Student: What surface does this 69-residue minibinder cover on its target, a phasin family protein from Alphaproteobacteria?

The target sequence is: MAFDYENFKPSSVDDLLNGLGAAISSEAQTWFADSKEQASGYLKSISEAVIQTQIDFAANRISKQNAEFLMRSHKRAMKVYLNGLKYETFEFRQTILNTAVRALGYAVRNLTGLNIAPQLVR

The starting binder is: DDDDDDDDDDDEILARIFLAFEIFSPEQTIAVIRLLLGDPSPSETYAIYLHFKPNNPLYRAKFLRRRRR

This is the structural model for those sequences.
């Protein structure tokens, strides 16, 4: 069962957090159970930052270029955090990283139209 | 793989912003952000500043764990 990236348009911090968690759980249900509380706390922080950047961009408080920079910064912070967690194998780490980055990229594109991941362009 | 070199520039910008939060006043940190991001307006700069405030420990943990040795 695949996560529905194309329809992932979270409207709140909780929606984004739950969607990121769901995407990761679709690939790694057992691992996520042990790391879930810590990862969920961090994913909530990232989700708060992403939603705030979307709000600021929609209100014209920040430019497109700087909104894209902020979204890329949130993506990097998430990648660095997830890279620092414990995984059974290198392949599994890459699966978790790629899944989270993909889900975030789709959420940002669907919410804002901003493109922070090249493979999301269609 | 080399197409991610722009990401390395972003990482350098982020490291300088977070260092500014640790060693400079709010006014000086805002000046650093303006310099690094192409001199945005004062209102835009403040919105960006709020995204990087020190109460976001996950950004800080990222750079504190990178020890150069």
């Amino acid at each position: 069962m695949a996560f529905d990236y194309e329809n992932f348009k979270p409207s709140s911090v909780d929606d984004l957090l739950n969607g990121l968690g769901a995407a990761i759980s679709s690939e790694a249900q057992t691992w996520f159970a042990d790391s879930k509380e810590q990862a969920s706390g961090y994913l909530k922080s990232i989700s708060e930052a992403v939603i705030q950047t979307q709000i600021d961009f929609a209100a014209n408080r920040i430019s497109k270029q700087n909104a894209e920079f902020l979204m890329r910064s949130h993506k990097r912070a998430m990648k660095v955090y997830l890279n620092g967690l414990k995984y059974e194998t290198f392949e599994f780490r890459q699966t978790i990283l790629n899944t989270a980055v993909r889900a975030l990229g789709y959420a940002v594109r669907n919410l804002t139209g901003l493109n922070i991941a090249p493979q999301l362009v269609r | 793989d080399d197409d991610d070199d722009d990401d390395d520039d972003d990482d350098e910008i982020l490291a300088r912003i977070f260092l500014a939060f640790e060693i400079f006043s709010p006014e000086q940190t805002i000046a650093v952000i303006r310099l690094l991001l192409g001199d945005p307006s004062p209102s835009e700069t403040y919105a960006i500043y709020l995204h990087f405030k020190p109460n976001n420990p996950l950004y800080r943990a990222k750079f504190l764990r990178r020890r150069r040795r």

Tutor: It covers a mostly helical surface, where the target's hydrophobic Phe69, Leu70 and Ala77 lie among polar groups such as Ser63, Asn66 and His74 and the positively charged Arg72 and Arg76. All structures and binding outcomes here are computed predictions, not measured results. Each variant is built on the best design so far, the reference, and compared with it.

Student: What happens with D10S, L14Y and E44I?

Tutor: The calculation strongly disfavors them. In the reference, binder Asp10 forms a salt bridge with target Arg72, binder Leu14 rests on target Phe69 and Ser73, and binder Glu44 hydrogen-bonds to target Ser63 and Asn66. The variant has no reliable placement, so lost polar pairing is only a plausible cause.

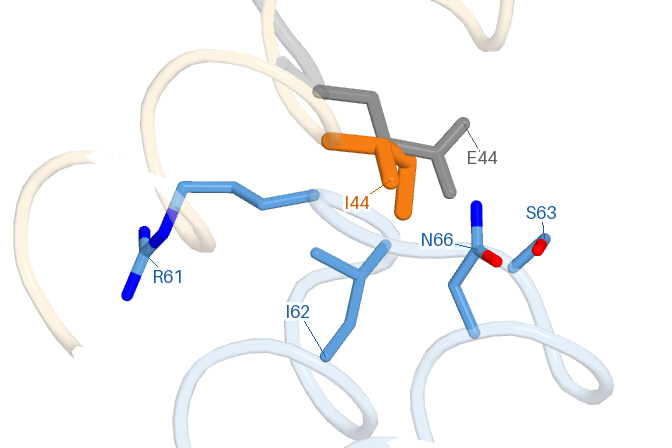
E44I overlaid on the reference pose near target Ser63 and Asn66, with the old side chain gray, the new one orange and target residues blue. Each close-up shows one of several predicted models, with close polar atoms joined by dashes; the text counts only contacts that most of the models share.

Student: And D10L, E44V, I48W and K62Y?

Tutor: This variant underperforms badly in silico, and its position is uncertain. Hydrophobic residues cannot reproduce the polar bonds of binder Asp10 and Glu44. Tryptophan may also be too large where binder Ile48, in helix 3, fits against target Asn66 and Leu70.

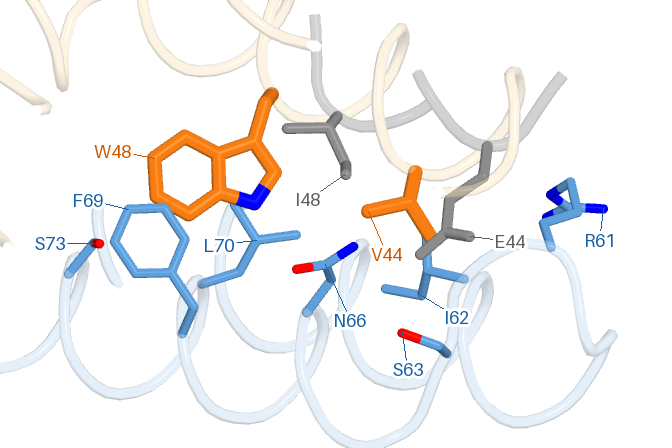
E44V and I48W overlaid on the reference pose near target Ser63, Asn66 and Leu70.

Student: How do D4T, D6Q, D9K and N55E fare?

Tutor: They are predicted to be beneficial, and all enter the new reference. Binder Gln6, in helix 1, lies against target Arg72, whereas the aspartate had no lasting contact. The other replaced positions stay off the target. Binder Glu44 gains target Arg61, and binder His51 shifts its packing from target Thr53 to Ala49 and His74. Glutamine's longer reach may help, but no replacement is isolated.

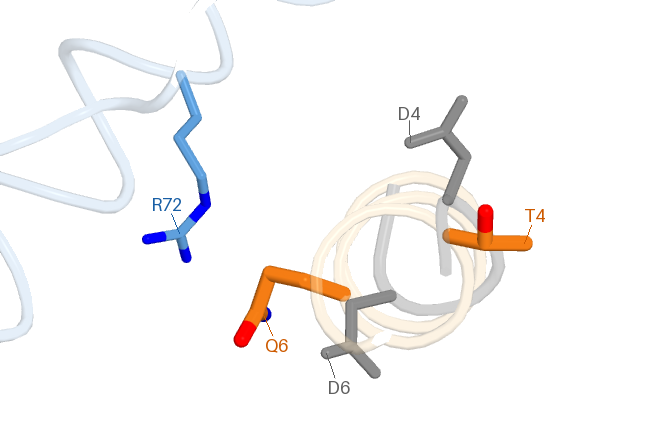
D6Q and D4T, with target Arg72.

Student: What about H51Y, F52L and Y59F?

Tutor: The calculation disfavors them. Binder Tyr51 adds hydrogen bonds, including one to target Asp56, but binder Leu52 only grazes target Phe69 and Leu70, which phenylalanine covered. In the loop after helix 3, binder Phe59 lacks the tyrosine's hydrogen bonds to target His74. These losses may outweigh the gains.

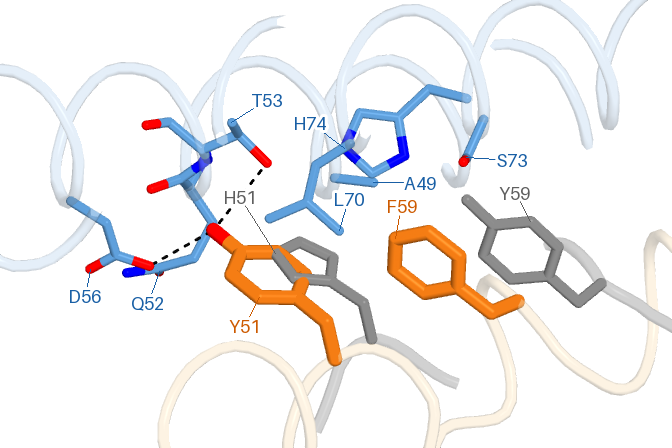
H51Y and Y59F, with target Gln52, Thr53, Asp56 and His74.

Student: What do D7E, I13T and L14Y do?

Tutor: They are predicted to be deleterious. In helix 1, binder Glu7 gains a salt bridge to target Lys79, binder Thr13 still meets target Phe69, and binder Tyr14 adds contact with target Arg76 and a hydrogen bond to the Ser73 backbone. However, binder Leu58 loses target His74 and Ala77, so local gains may come at the expense of the fit elsewhere.

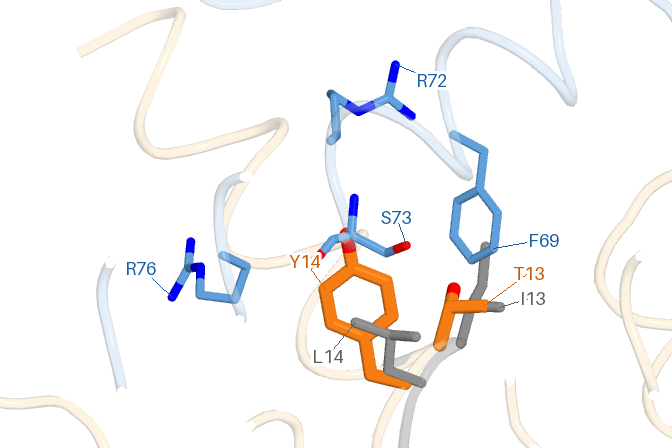
L14Y and I13T, with target Phe69, Ser73 and Arg76.

Student: And H51R, P57S and A61V?

Tutor: This set underperforms in silico. Binder Arg51 keeps target Gln52 and Leu70 but loses Ala49, His74 and the hydrogen bond to Thr53. A compact ring may suit that site better than a long charged chain. Binder positions 57 and 61 are marginal before and after, though neighboring Leu58 loses its backbone hydrogen bond to target Tyr42.

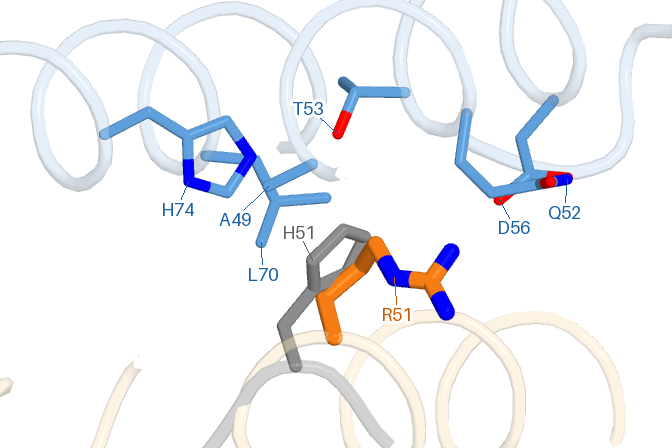
H51R, with target Ala49, Gln52, Thr53 and Leu70.

Student: How does the variant with D7S, L14I and L37N compare?

Tutor: It is heavily disfavored, with no dependable model of the complex. In the reference, binder Asp7 only brushes the target, while binder Leu14 and Leu37, from helices 1 and 2, both contact target Phe69. A differently branched isoleucine and a polar asparagine may cover that ring poorly.

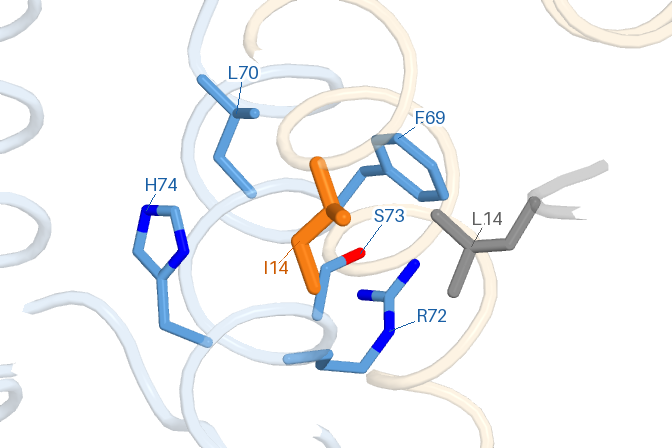
L14I overlaid on the reference pose near target Phe69 and Ser73.

Student: What follows from D7L, D10N, E44Y and Y59H?

Tutor: The predicted effect is strongly deleterious, and the new contacts cannot be trusted. The binder gives up the charge facing target Arg72, the carboxylate near target Ser63 and Asn66, and the tyrosine bonded to target His74. Any of these could matter.

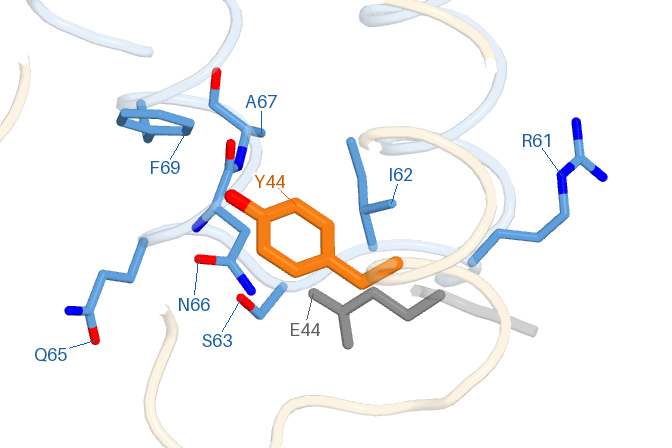
E44Y overlaid on the reference pose near target Ile62, Ser63 and Asn66.

Student: And F52P, Y59L and R65K?

Tutor: They underperform by a wide margin in silico, leaving the binder's placement unresolved. The binder loses aromatic rings that cover the target helix from Phe69 to Ala77, and proline may distort its own helix 3. Binder Arg65 has no stable contact to lose.

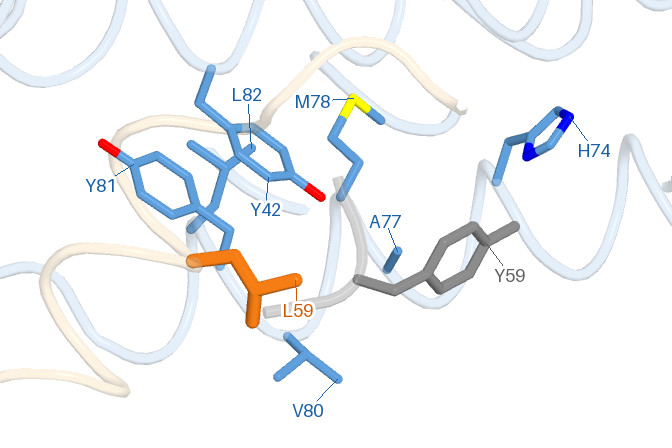
Y59L overlaid on the reference pose near target His74 and Ala77.

Student: What about A47N, I48T and L58M?

Tutor: The calculation strongly disfavors this variant and cannot place it with confidence. In the reference, binder Ala47 is peripheral, while binder Leu58 nestles among target Tyr42, Ile46, His74 and Ala77. Flexible methionine may fit there less well, and binder Thr48 would offer target Leu70 less hydrophobic surface than isoleucine does.

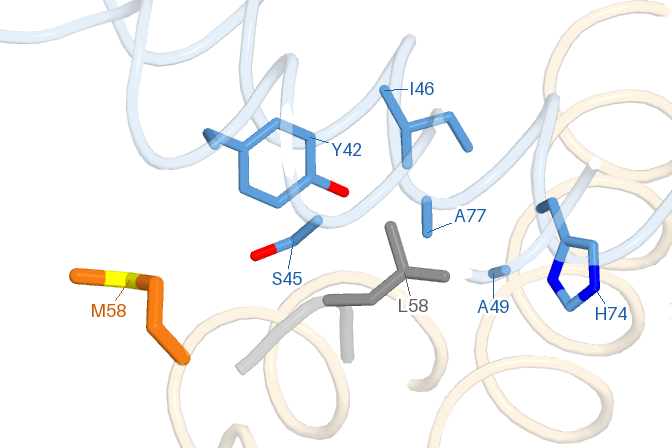
L58M overlaid on the reference pose near target Tyr42, Ile46, His74 and Ala77.

Student: How do D11L, H51Y and Y59F fare?

Tutor: They are predicted to be highly deleterious. The binder shifts, and its Leu11 touches target Arg76 without the aspartate's salt bridge. Binder Tyr51 again bonds to target Asp56, but binder Phe59 has no lasting contact. Binder Phe52 is intact here, so keeping it is not enough to rescue this combination.

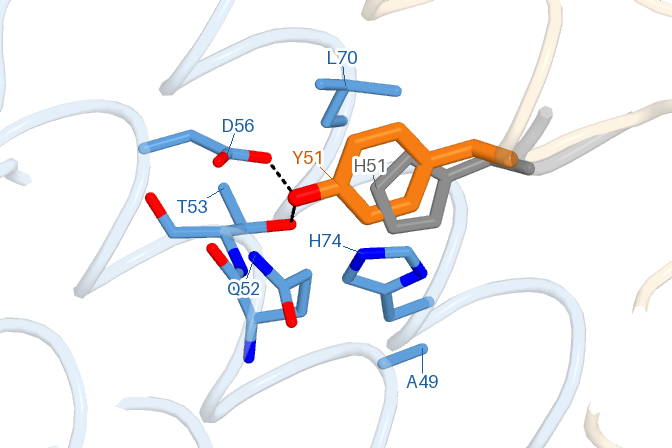
H51Y, with target Gln52, Thr53 and Asp56.

Student: And Q6E, L14I and L37H?

Tutor: In silico, this variant greatly underperforms. Binder Glu6 still meets target Arg72, and binder Ile14 and His37 still meet target Phe69. Yet binder position 14 loses target Ser73, binder Ile48 loses target Leu70, and binder Leu58 loses target His74. Looser packing is plausible, though it hardly explains so large a drop.

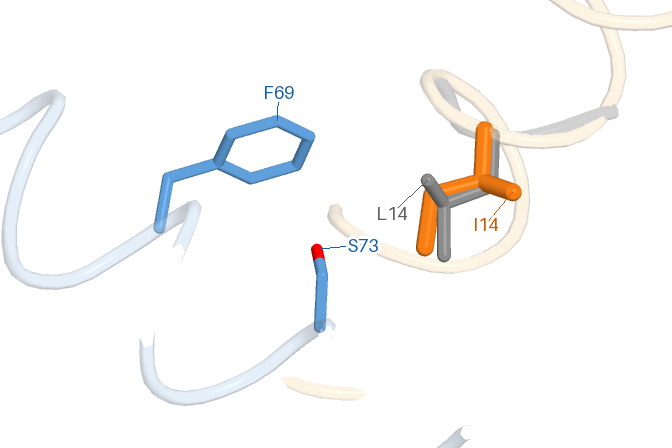
L14I, with target Phe69 and Ser73.

Student: What do D3Y, D39I and R69Q do?

Tutor: The variant outperforms the reference in silico and takes its place. Binder Asp3, in the N-terminal loop, only skimmed target Gln119, whereas Tyr3 lies against target Arg76, and binder Asp1 gains a salt bridge to target Lys79. Aromatic rings pair well with arginine, which may settle this end. Binder positions 39 and 69 remain off the target, but their contribution cannot be excluded.

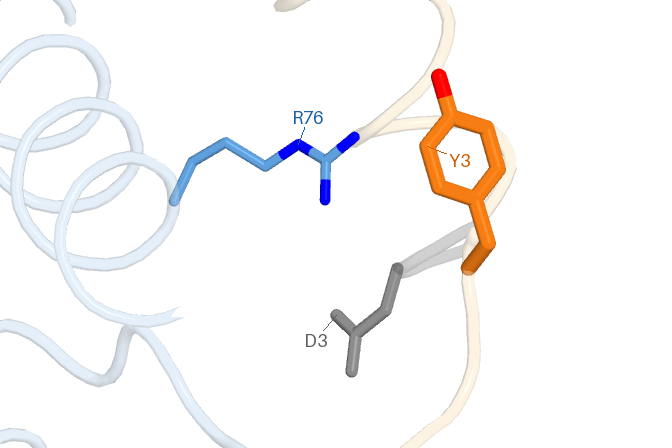
D3Y beside target Arg76, with the old binder overlaid on the new pose.

Student: What happens with Q6D, A47T, L58F and L64R?

Tutor: They are strongly disfavored by the calculation, which finds no reliable arrangement. Binder position 6 reverts to the aspartate that had no steady hold on target Arg72, and phenylalanine may crowd the site of binder Leu58. Binder Ala47 is marginal in the reference, while binder Arg64 would put positive charge near target Arg76.

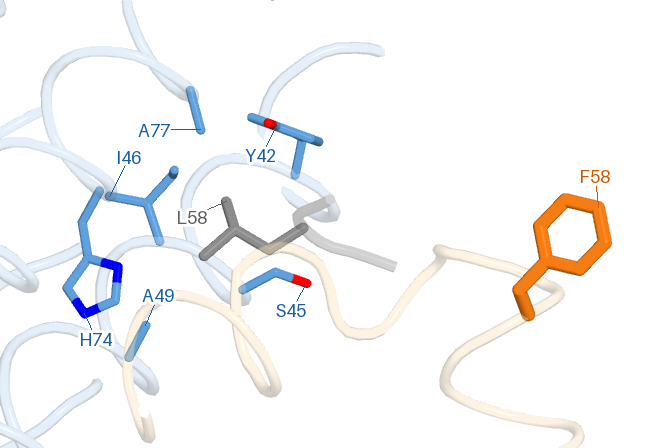
L58F overlaid on the reference pose near target Tyr42, Ile46 and Ala77.

Student: And A47I, Y59F and K62L?

Tutor: A large deleterious effect is predicted, with no trustworthy complex. Binder Ala47 and Lys62 have little or no contact in the reference, whereas binder Tyr59 hydrogen-bonds to target Ser73 and His74. Its missing hydroxyl is one suspect, and added bulk at binder position 47 is another.

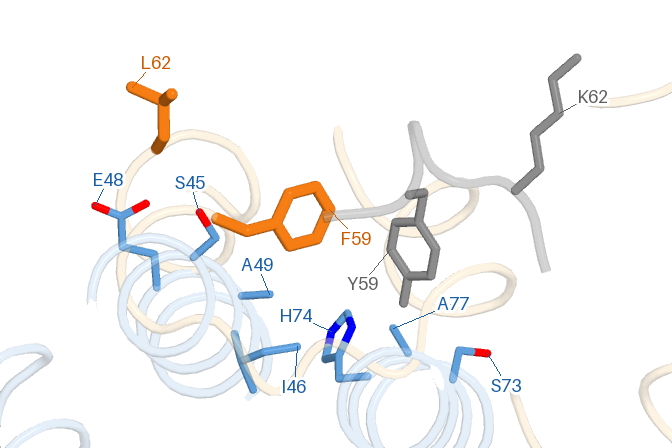
Y59F and K62L overlaid on the reference pose near target Ser73, His74 and Ala77.

Student: How about D10P, I13L, L37G and L64W?

Tutor: These underperform severely in silico, and the pose is undetermined. Binder Asp10, Ile13 and Leu37 all border target Phe69 in the reference, while binder Leu64 is peripheral. Proline cannot form the salt bridge to target Arg72, glycine has no side chain to pack, and both can destabilize helices.

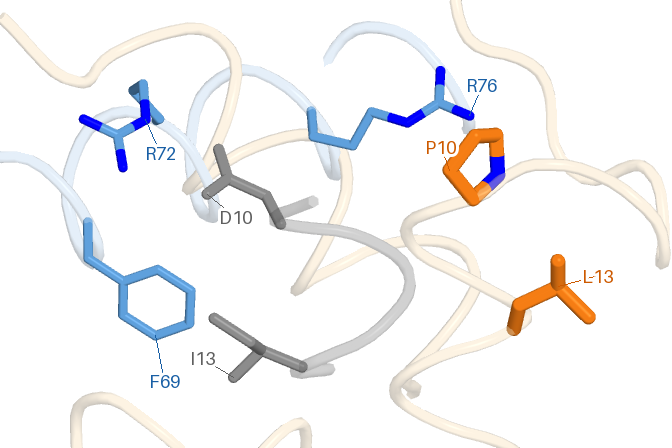
D10P and I13L overlaid on the reference pose near target Phe69, Arg72 and Arg76.

Student: What about E22K, P26E, L58F and Y59F?

Tutor: The calculation disfavors them. Binder positions 22 and 26 are off the interface before and after. Binder Phe58 keeps only target Ala77 from the leucine's site, and binder Phe59 loses steady contact altogether, suggesting that the loop no longer seats well.

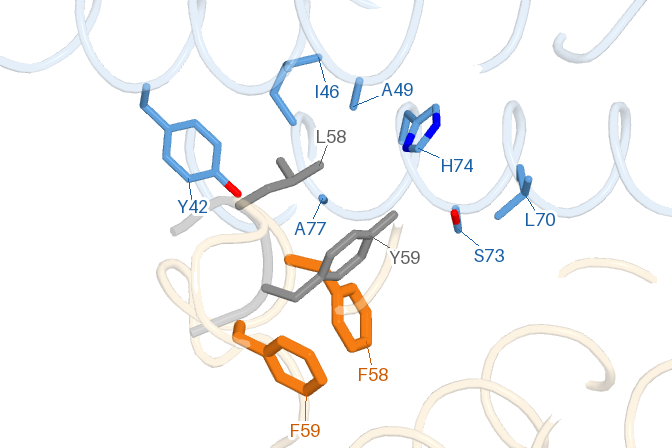
L58F and Y59F, with target Tyr42, Ile46, His74 and Ala77.

Student: Which design is best overall?

Tutor: The one carrying D3Y, D4T, D6Q, D9K, D39I, N55E and R69Q. It far outperforms the start in silico, and its interface is confidently predicted.

Its sequence is: DDYTDQDDKDDEILARIFLAFEIFSPEQTIAVIRLLLGIPSPSETYAIYLHFKPENPLYRAKFLRRRRQ

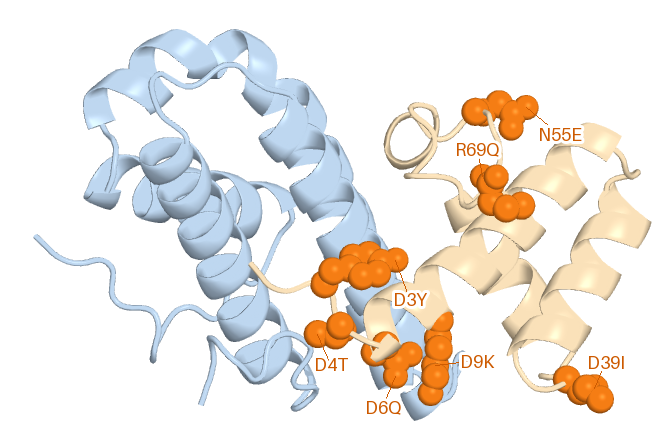
The final complex, with the target pale blue, the binder pale orange and side chains that differ from the start as orange spheres.

Student: So what does this target want from a binder?

Tutor: The replacements come in groups, so individual preferences are inferences. The predictions favor hydrophobic cover for target Phe69 and Leu70, supplied by binder Ile13, Leu14, Leu37, Ile48 and Phe52, with binder Leu58 beside target Tyr42 and Ile46. They favor hydrogen bonds from binder Glu44 to target Ser63 and Asn66, from binder His51 to target Thr53, and from binder Tyr59 to target Ser73 and His74. The target's basic Arg72, Arg76 and Lys79 are met by the binder's acidic Asp10, Asp11 and Asp1, alongside neutral Gln6 and aromatic Tyr3.

The predictions disfavor variants that remove the binder's Tyr59 hydroxyl or its acids at 10, 11 and 44, reshape its interface leucines, enlarge His51, or put proline or glycine at helical contacts. The favored variants keep that core and add contacts near the binder's N-terminus.